The target was the flagellar secretion chaperone FliS from a Phycisphaerales bacterium.

Target sequence: MPATPPNAYLRTKVMTASPAELRLLLIDGAIRFAEQARTGLVEQDHEKMFNGATRCQDIVMELLTTLRPDQAPELCERLSALYTYLYKRMVEGATTRDIKAVDEVLELLRYERETWVMLMDKLASDAGAAAAAPGAMSVQG

Starting minibinder sequence: MSDDEGLSPFEFAKKQLKEVKNAVKSMSPEELQQFIAAASEVQAEQVKKKIADGTLKLSDLEDDD

Predicted structure:
Amino acid sequence: MPATPPNAYLRTKVMTASPAELRLLLIDGAIRFAEQARTGLVEQDHEKMFNGATRCQDIVMELLTTLRPDQAPELCERLSALYTYLYKRMVEGATTRDIKAVDEVLELLRYERETWVMLMDKLASDAGAAAAAPGAMSVQG
Amino acid sequence: MSDDEGLSPFEFAKKQLKEVKNAVKSMSPEELQQFIAAASEVQAEQVKKKIADGTLKLSDLEDDD
């Protein structure tokens, strides 16, 4: 619809994003909403706090429930433990109005973001090496 | 190991993240692709479906302003 051109652009970007790029968007969204919840706590703004916490929880649940451990079971188990903690901790921070709980969530999400960026950089580096020497990794001598 | 039993829930969660980061640093290309598939391929499909049917708002994913 022409009333929301930026949303149409974002829709195309999301629909064509690689899985790794899309996951970074989710992590960034979770951080943004946890920051909104924190701001709501500081300002004593109930709607901002609740909205931020709920949307952060929704994204964390998406991160958790879409893990497929078949090919990386140990790492998926670690991520599951992380996301379970993040979900519970954000609920606690919102219901008890505990800024320290929200700050813990933010710290862990930002750490995960750095790891995922490092992963994407590594992915790009590996793809560049493969393109420069097709098949060289399998016939390295 | 004994450190895992003495960790607070926060410290335990942070340890999980540190272990994931350490694994990523040393992944082969095959391991990297396996982890990406495990962590993000179904996720990408679900997000796209939810955006298409309106269950998830696009503005929640990228636009900070």

All structures and binding outcomes described here were computed predictions, not measurements.

## Mutant 1

The predicted outcome of the binder replacements K18E, A38L and E41A was a large loss of target engagement relative to the starting design, which was retained. In helix 2, L38 kept the backbone hydrogen bond to target R68 and added packing against R68 and Q71, but binder Q46 and K48 lost target T66 and L22, respectively. The bulkier leucine may have displaced the helix, although its effect was not isolated.

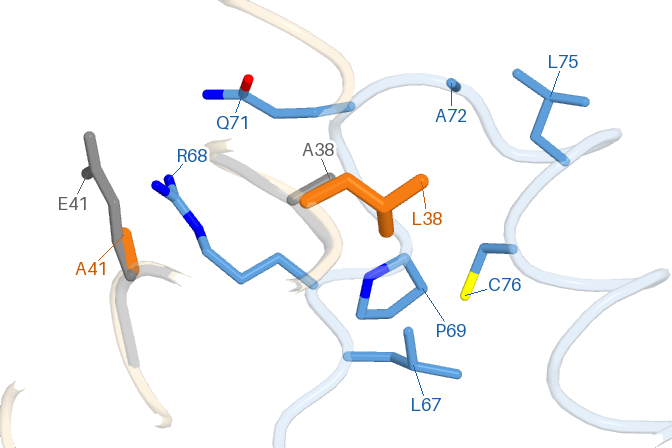
A38L and E41A are shown near target R68 and Q71, with old side chains gray, new ones orange and target residues blue. Dashes in these pictures mark polar contacts in a single prediction; the discussion ignores those that don't recur across predictions.

## Mutant 2

The F12M, K14F, L58V mutant was expected to bind on par with the starting design and was not adopted. In helix 1, F14 traded a salt bridge with target E107 for contact with Y111, possibly an even exchange. Loop residue 58 shifted from target V14 to L10 and R11, and M12 made no lasting contact.

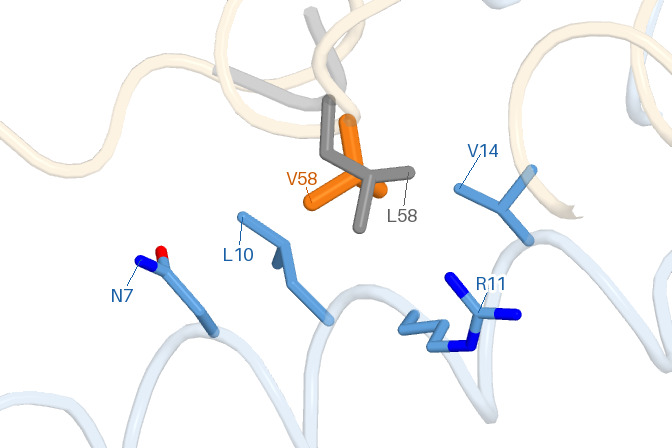
L58V is shown with target L10, R11 and V14.

## Mutant 3

With F10Y and A39K, modelled binding was weaker than in the starting design. Binder Y10 gained a hydrogen bond to target E107. In helix 2, however, K39 lost alanine's contact with target W116 and its backbone hydrogen bond to R23. A long, positive side chain beside that arginine probably caused repulsion and crowding.

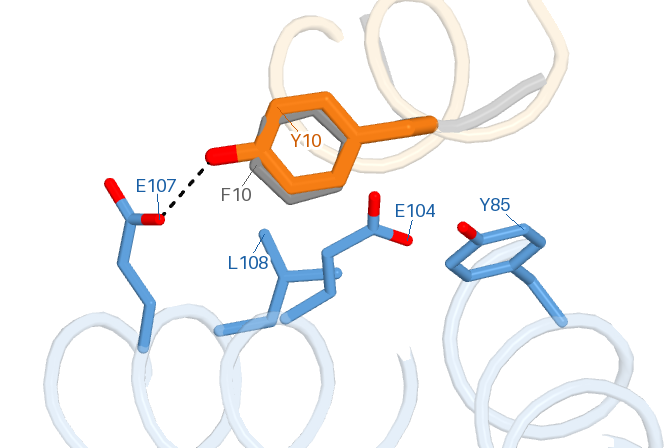
F10Y is shown with target Y85, E104, E107 and L108.

## Mutant 4

The computed outcome of K21H, Q43M and D60F was improved engagement, and this mutant became the best design so far. In helix 1, H21 kept lysine's contacts and added a hydrogen bond to target T115. In helix 2, M43 gave up a hydrogen bond to target T66 but reached L22. Loop residue 60 left target F33 and a salt bridge with R55 to lie against D58, I59 and E62. Better coverage of nonpolar surface may have helped, but no single replacement could be credited.

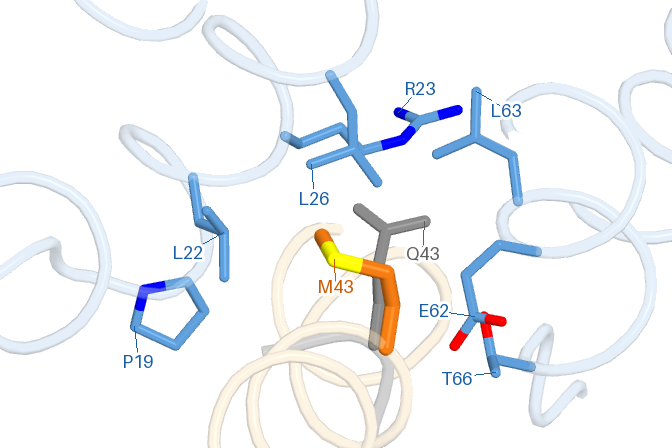
Q43M is shown among target L22, R23, L26 and T66.

## Mutant 5

The H21L, Q34E, A38S mutant was predicted to bind more weakly than the best design so far. Binder S38 added hydrogen bonds to the target backbone at R68, Q71 and A72, and E34 stayed against target Q71. Binder L21 kept histidine's neighbours but could not hydrogen-bond to target T115, a plausible cause of the decline.

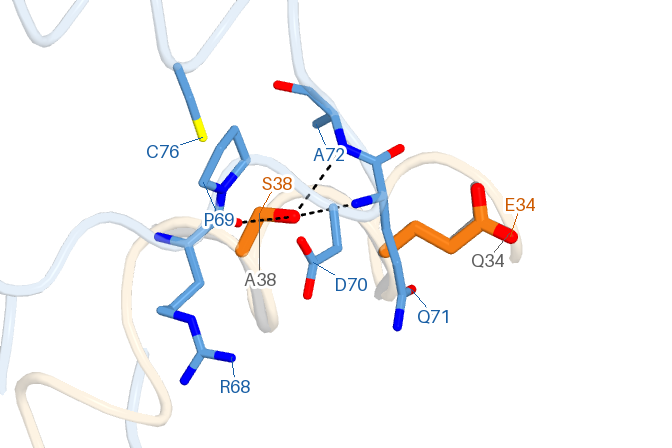
A38S and Q34E are shown beside target R68, Q71 and A72.

## Mutant 6

With F60M and L61I, modelled binding was about as strong as in the best design so far, and neither was kept. In the binder's loop, M60 lost target E62, while I61 added target L25 to the existing L26 contact. Both positions stayed hydrophobic, which may explain the tolerance.

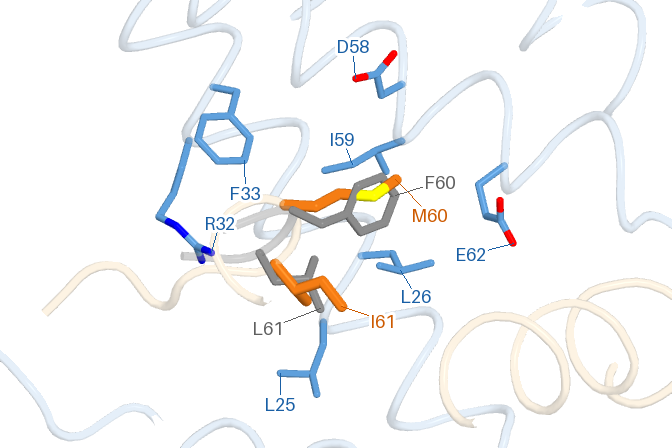
L61I and F60M are shown with target L25, L26, D58 and I59.

## Mutant 7

The predicted outcome of K14Q, L32I and Q33S was essentially no change, and none was carried forward. Binder Q14 replaced the salt bridge to target E107 with a hydrogen bond, again suggesting that this charge was dispensable. In helix 2, I32 kept leucine's contacts, and S33 gave up only a marginal one with target L123.

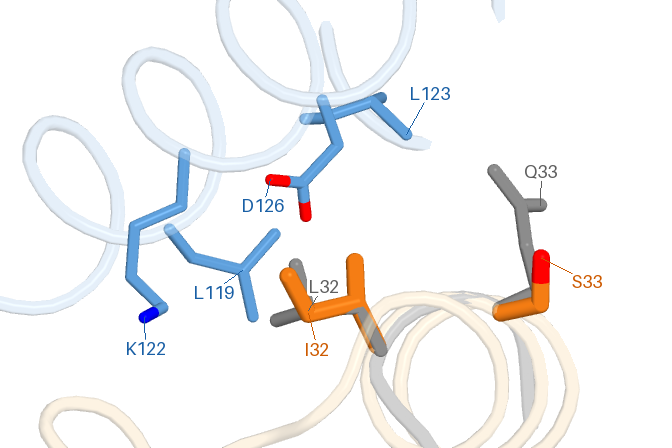
L32I and Q33S are shown near target L119, K122 and L123.

## Mutant 8

The M43F, I51V, L61D mutant was expected to show weaker binding than the best design so far. Binder F43 additionally reached target L63, and V51 settled against target V14 and M15. D61, however, lost leucine's contact with target L26 and its backbone hydrogen bond to R32. A carboxylate probably suited that nonpolar patch poorly.

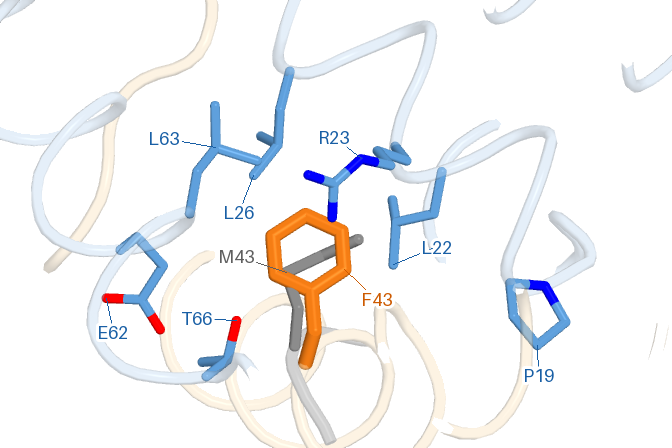
M43F is shown among target L22, L26, L63 and T66.

## Mutant 9

With Q46E, V47E and K48A, all in helix 2, computed binding was weaker than in the best design so far. Binder E46 lost glutamine's hydrogen bond to target E62, and E47 placed a negative charge near that same glutamate. A48 gave up target M15, L22 and a hydrogen bond to the A17 backbone. Repulsion and lost anchoring could both have contributed.

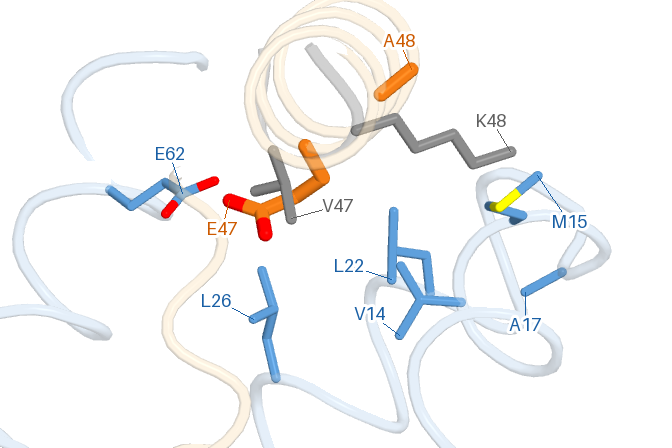
V47E and K48A are shown with target M15, A17, L22 and E62.

## Mutant 10

The predicted outcome of I36L and K48E was a loss of engagement relative to the best design so far. In helix 2, L36 exchanged target L119 for P19 and W116. Binder E48 retained target M15 but lost L22 and the A17 hydrogen bond. Unlike lysine, glutamate cannot donate to a backbone carbonyl, which may account for part of the loss.

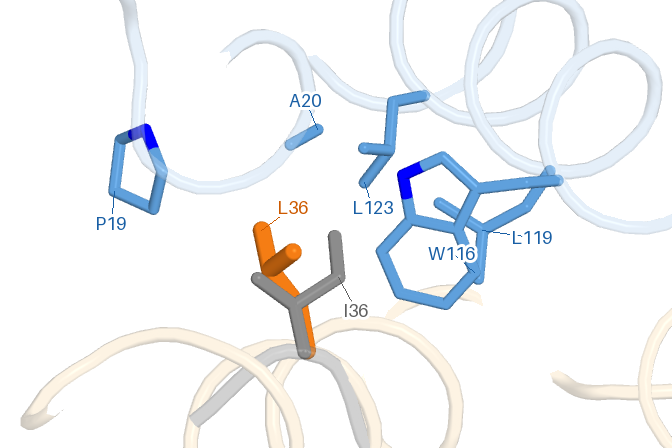
I36L is shown with target P19, A20, W116, L119 and L123.

## Mutant 11

The L58E, L61I mutant was expected to bind on par with the best design so far and was set aside. In the loop, E58 lost target N7 but formed a salt bridge with R11. Binder I61 gained target L10 and L25 while losing the backbone hydrogen bond to R32. These exchanges may have cancelled out.

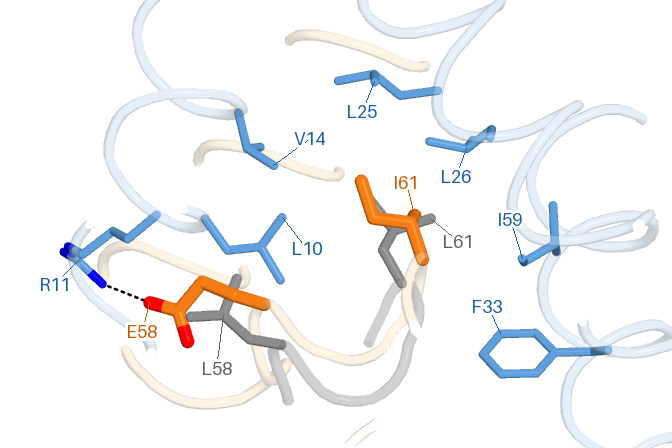
L61I and L58E are shown near target L10, R11, L25 and L26.

## Mutant 12

With E41I and I51T, modelled binding roughly matched the best design so far, which was retained. Both helix 2 positions had only grazed the target; now I41 rested on target P19, and T51 on target R11, V14 and M15. Binder F60 and L61 also changed partners, so the added contacts may have been offset or simply unimportant.

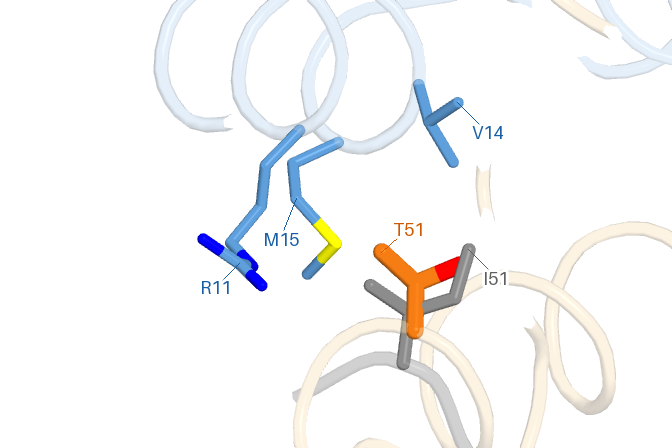
I51T is shown beside target R11, V14 and M15.

## Mutant 13

The computed outcome of P29V, L32V and A38S was no appreciable change, and none was adopted. Early in helix 2, V29 still met target D126, and V32 still met target L119, K122 and L123. Binder S38 formed the same extra hydrogen bonds as in mutant 5, again without evident benefit, perhaps because they merely replaced bonds to water.

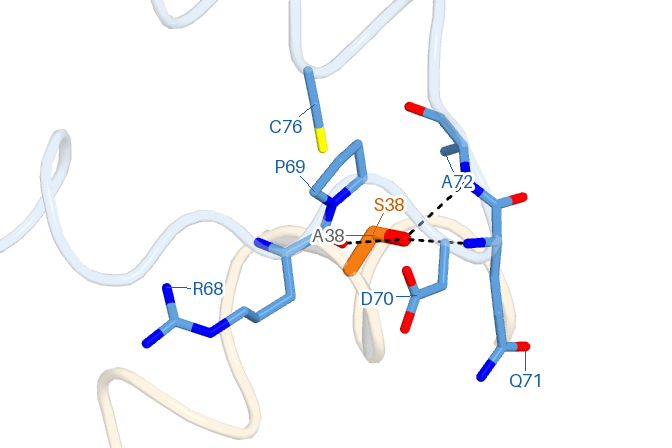
A38S is shown with target R68, Q71 and A72.

## Mutant 14

The A23W, I36L mutant was predicted to bind more weakly than the best design so far. In helix 1, W23 kept target L75 and added E74. Binder L36 gained target W116 but lost L119 and L123. Together with mutant 10, this suggested that isoleucine's shape fitted these leucines better, although I36L was never tested alone.

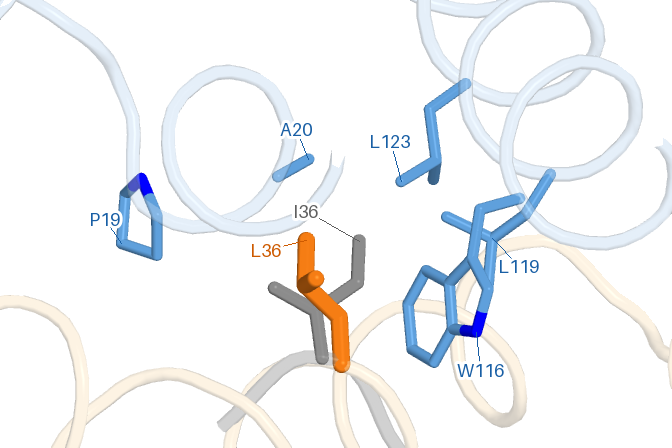
I36L is shown among target A20, W116, L119 and L123.

## Mutant 15

With H21M, K48W and L61M, modelled binding was weaker than in the best design so far. Binder M21 reached target E114 but lost the T115 hydrogen bond. W48 lay against target R11, V14 and M15, giving up L22 and the A17 hydrogen bond, while M61 held no stable contact. Any of these losses could have been responsible.

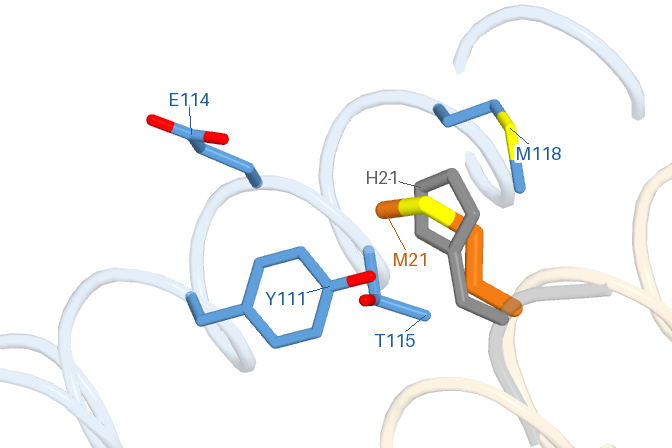
H21M is shown with target Y111, E114, T115 and M118.

## Mutant 16

The predicted outcome of S40A and L61I was an improvement on the best design so far, and both were carried forward. In helix 2, A40 kept target P19 and R23 and added W116, whose ring plausibly favored a methyl group over a hydroxyl. Loop residue I61 lost the backbone hydrogen bond to target R32 but nestled against V14, L25 and L26. Because L61I had brought no net gain in mutants 6 and 11, S40A or the combination seemed the likelier cause.

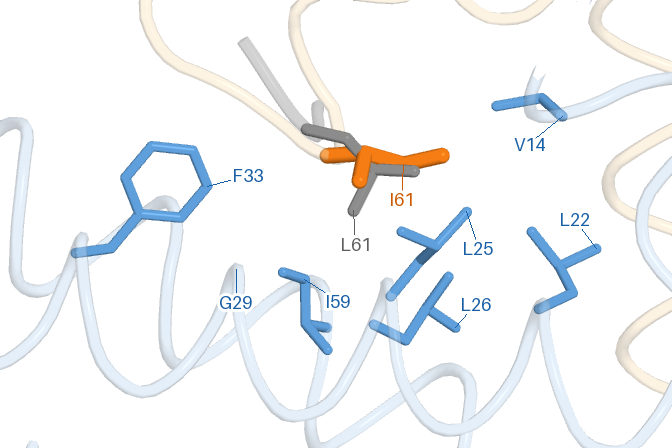
L61I is shown among target V14, L25 and L26.

## Mutant 17

The E19I, A52E mutant was expected to bind on par with the best design so far and was not kept. In helix 1, I19 lay against target R78 as glutamate had. In helix 2, E52 remained at the fringe of target R11 and M15, consistent with the lack of effect.

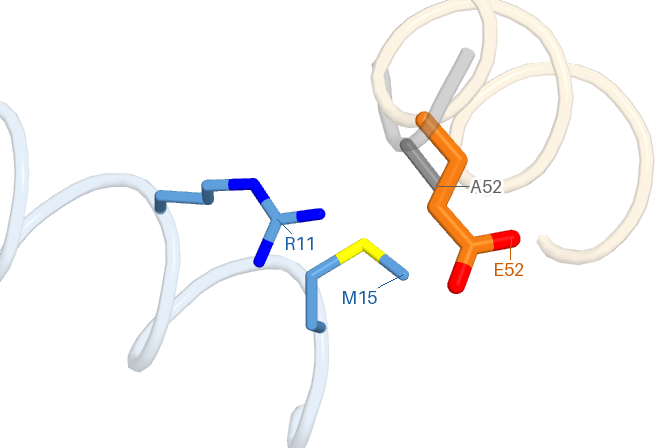
A52E is shown near target R11 and M15.

## Final design

Mutant 16 was the best overall, carrying K21H, S40A, Q43M, D60F and L61I. It was predicted to bind better than the starting design, with a confidently modelled interface.

Final sequence: MSDDEGLSPFEFAKKQLKEVHNAVKSMSPEELQQFIAAAAEVMAEQVKKKIADGTLKLSFIEDDD

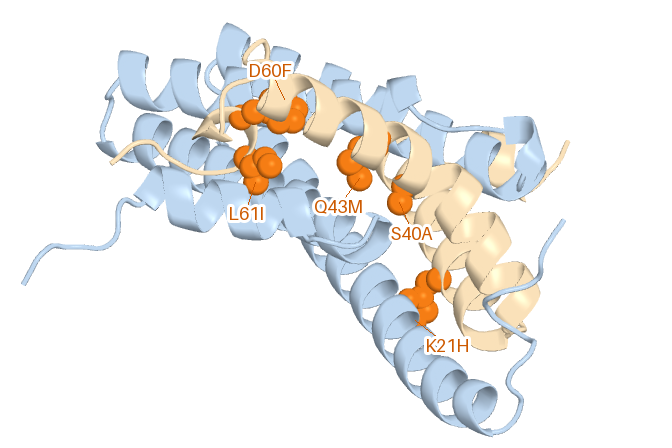
The final complex is shown with the target pale blue, the binder pale orange and side chains that differ from the start as orange spheres.

The predictions favored a hydrophobic interface supported by specific hydrogen bonds, although replacements were always tested in groups. Binder F10, L17, V20, V24 and F35 covered the target surface around L79, Y85, L108 and L119. Helix 2 fared best with isoleucine at 36, alanines at 39 and 40 beside target R23 and W116, and methionine at 43 and valine at 47 against target L22. The loop suited hydrophobic residues: phenylalanine or methionine at 60, and isoleucine or leucine at 61. The favored polar anchors were binder H21, bonded to target T115, and binder K48, bonded to the target A17 backbone.

Binder positions 14, 19, 29, 32, 52 and 58 tolerated change. The predictions argued against positive charge at 39, negative charge at 46, 47 or 61, methionine at 61, removal of either polar anchor, and possibly bulk at 23 or 38.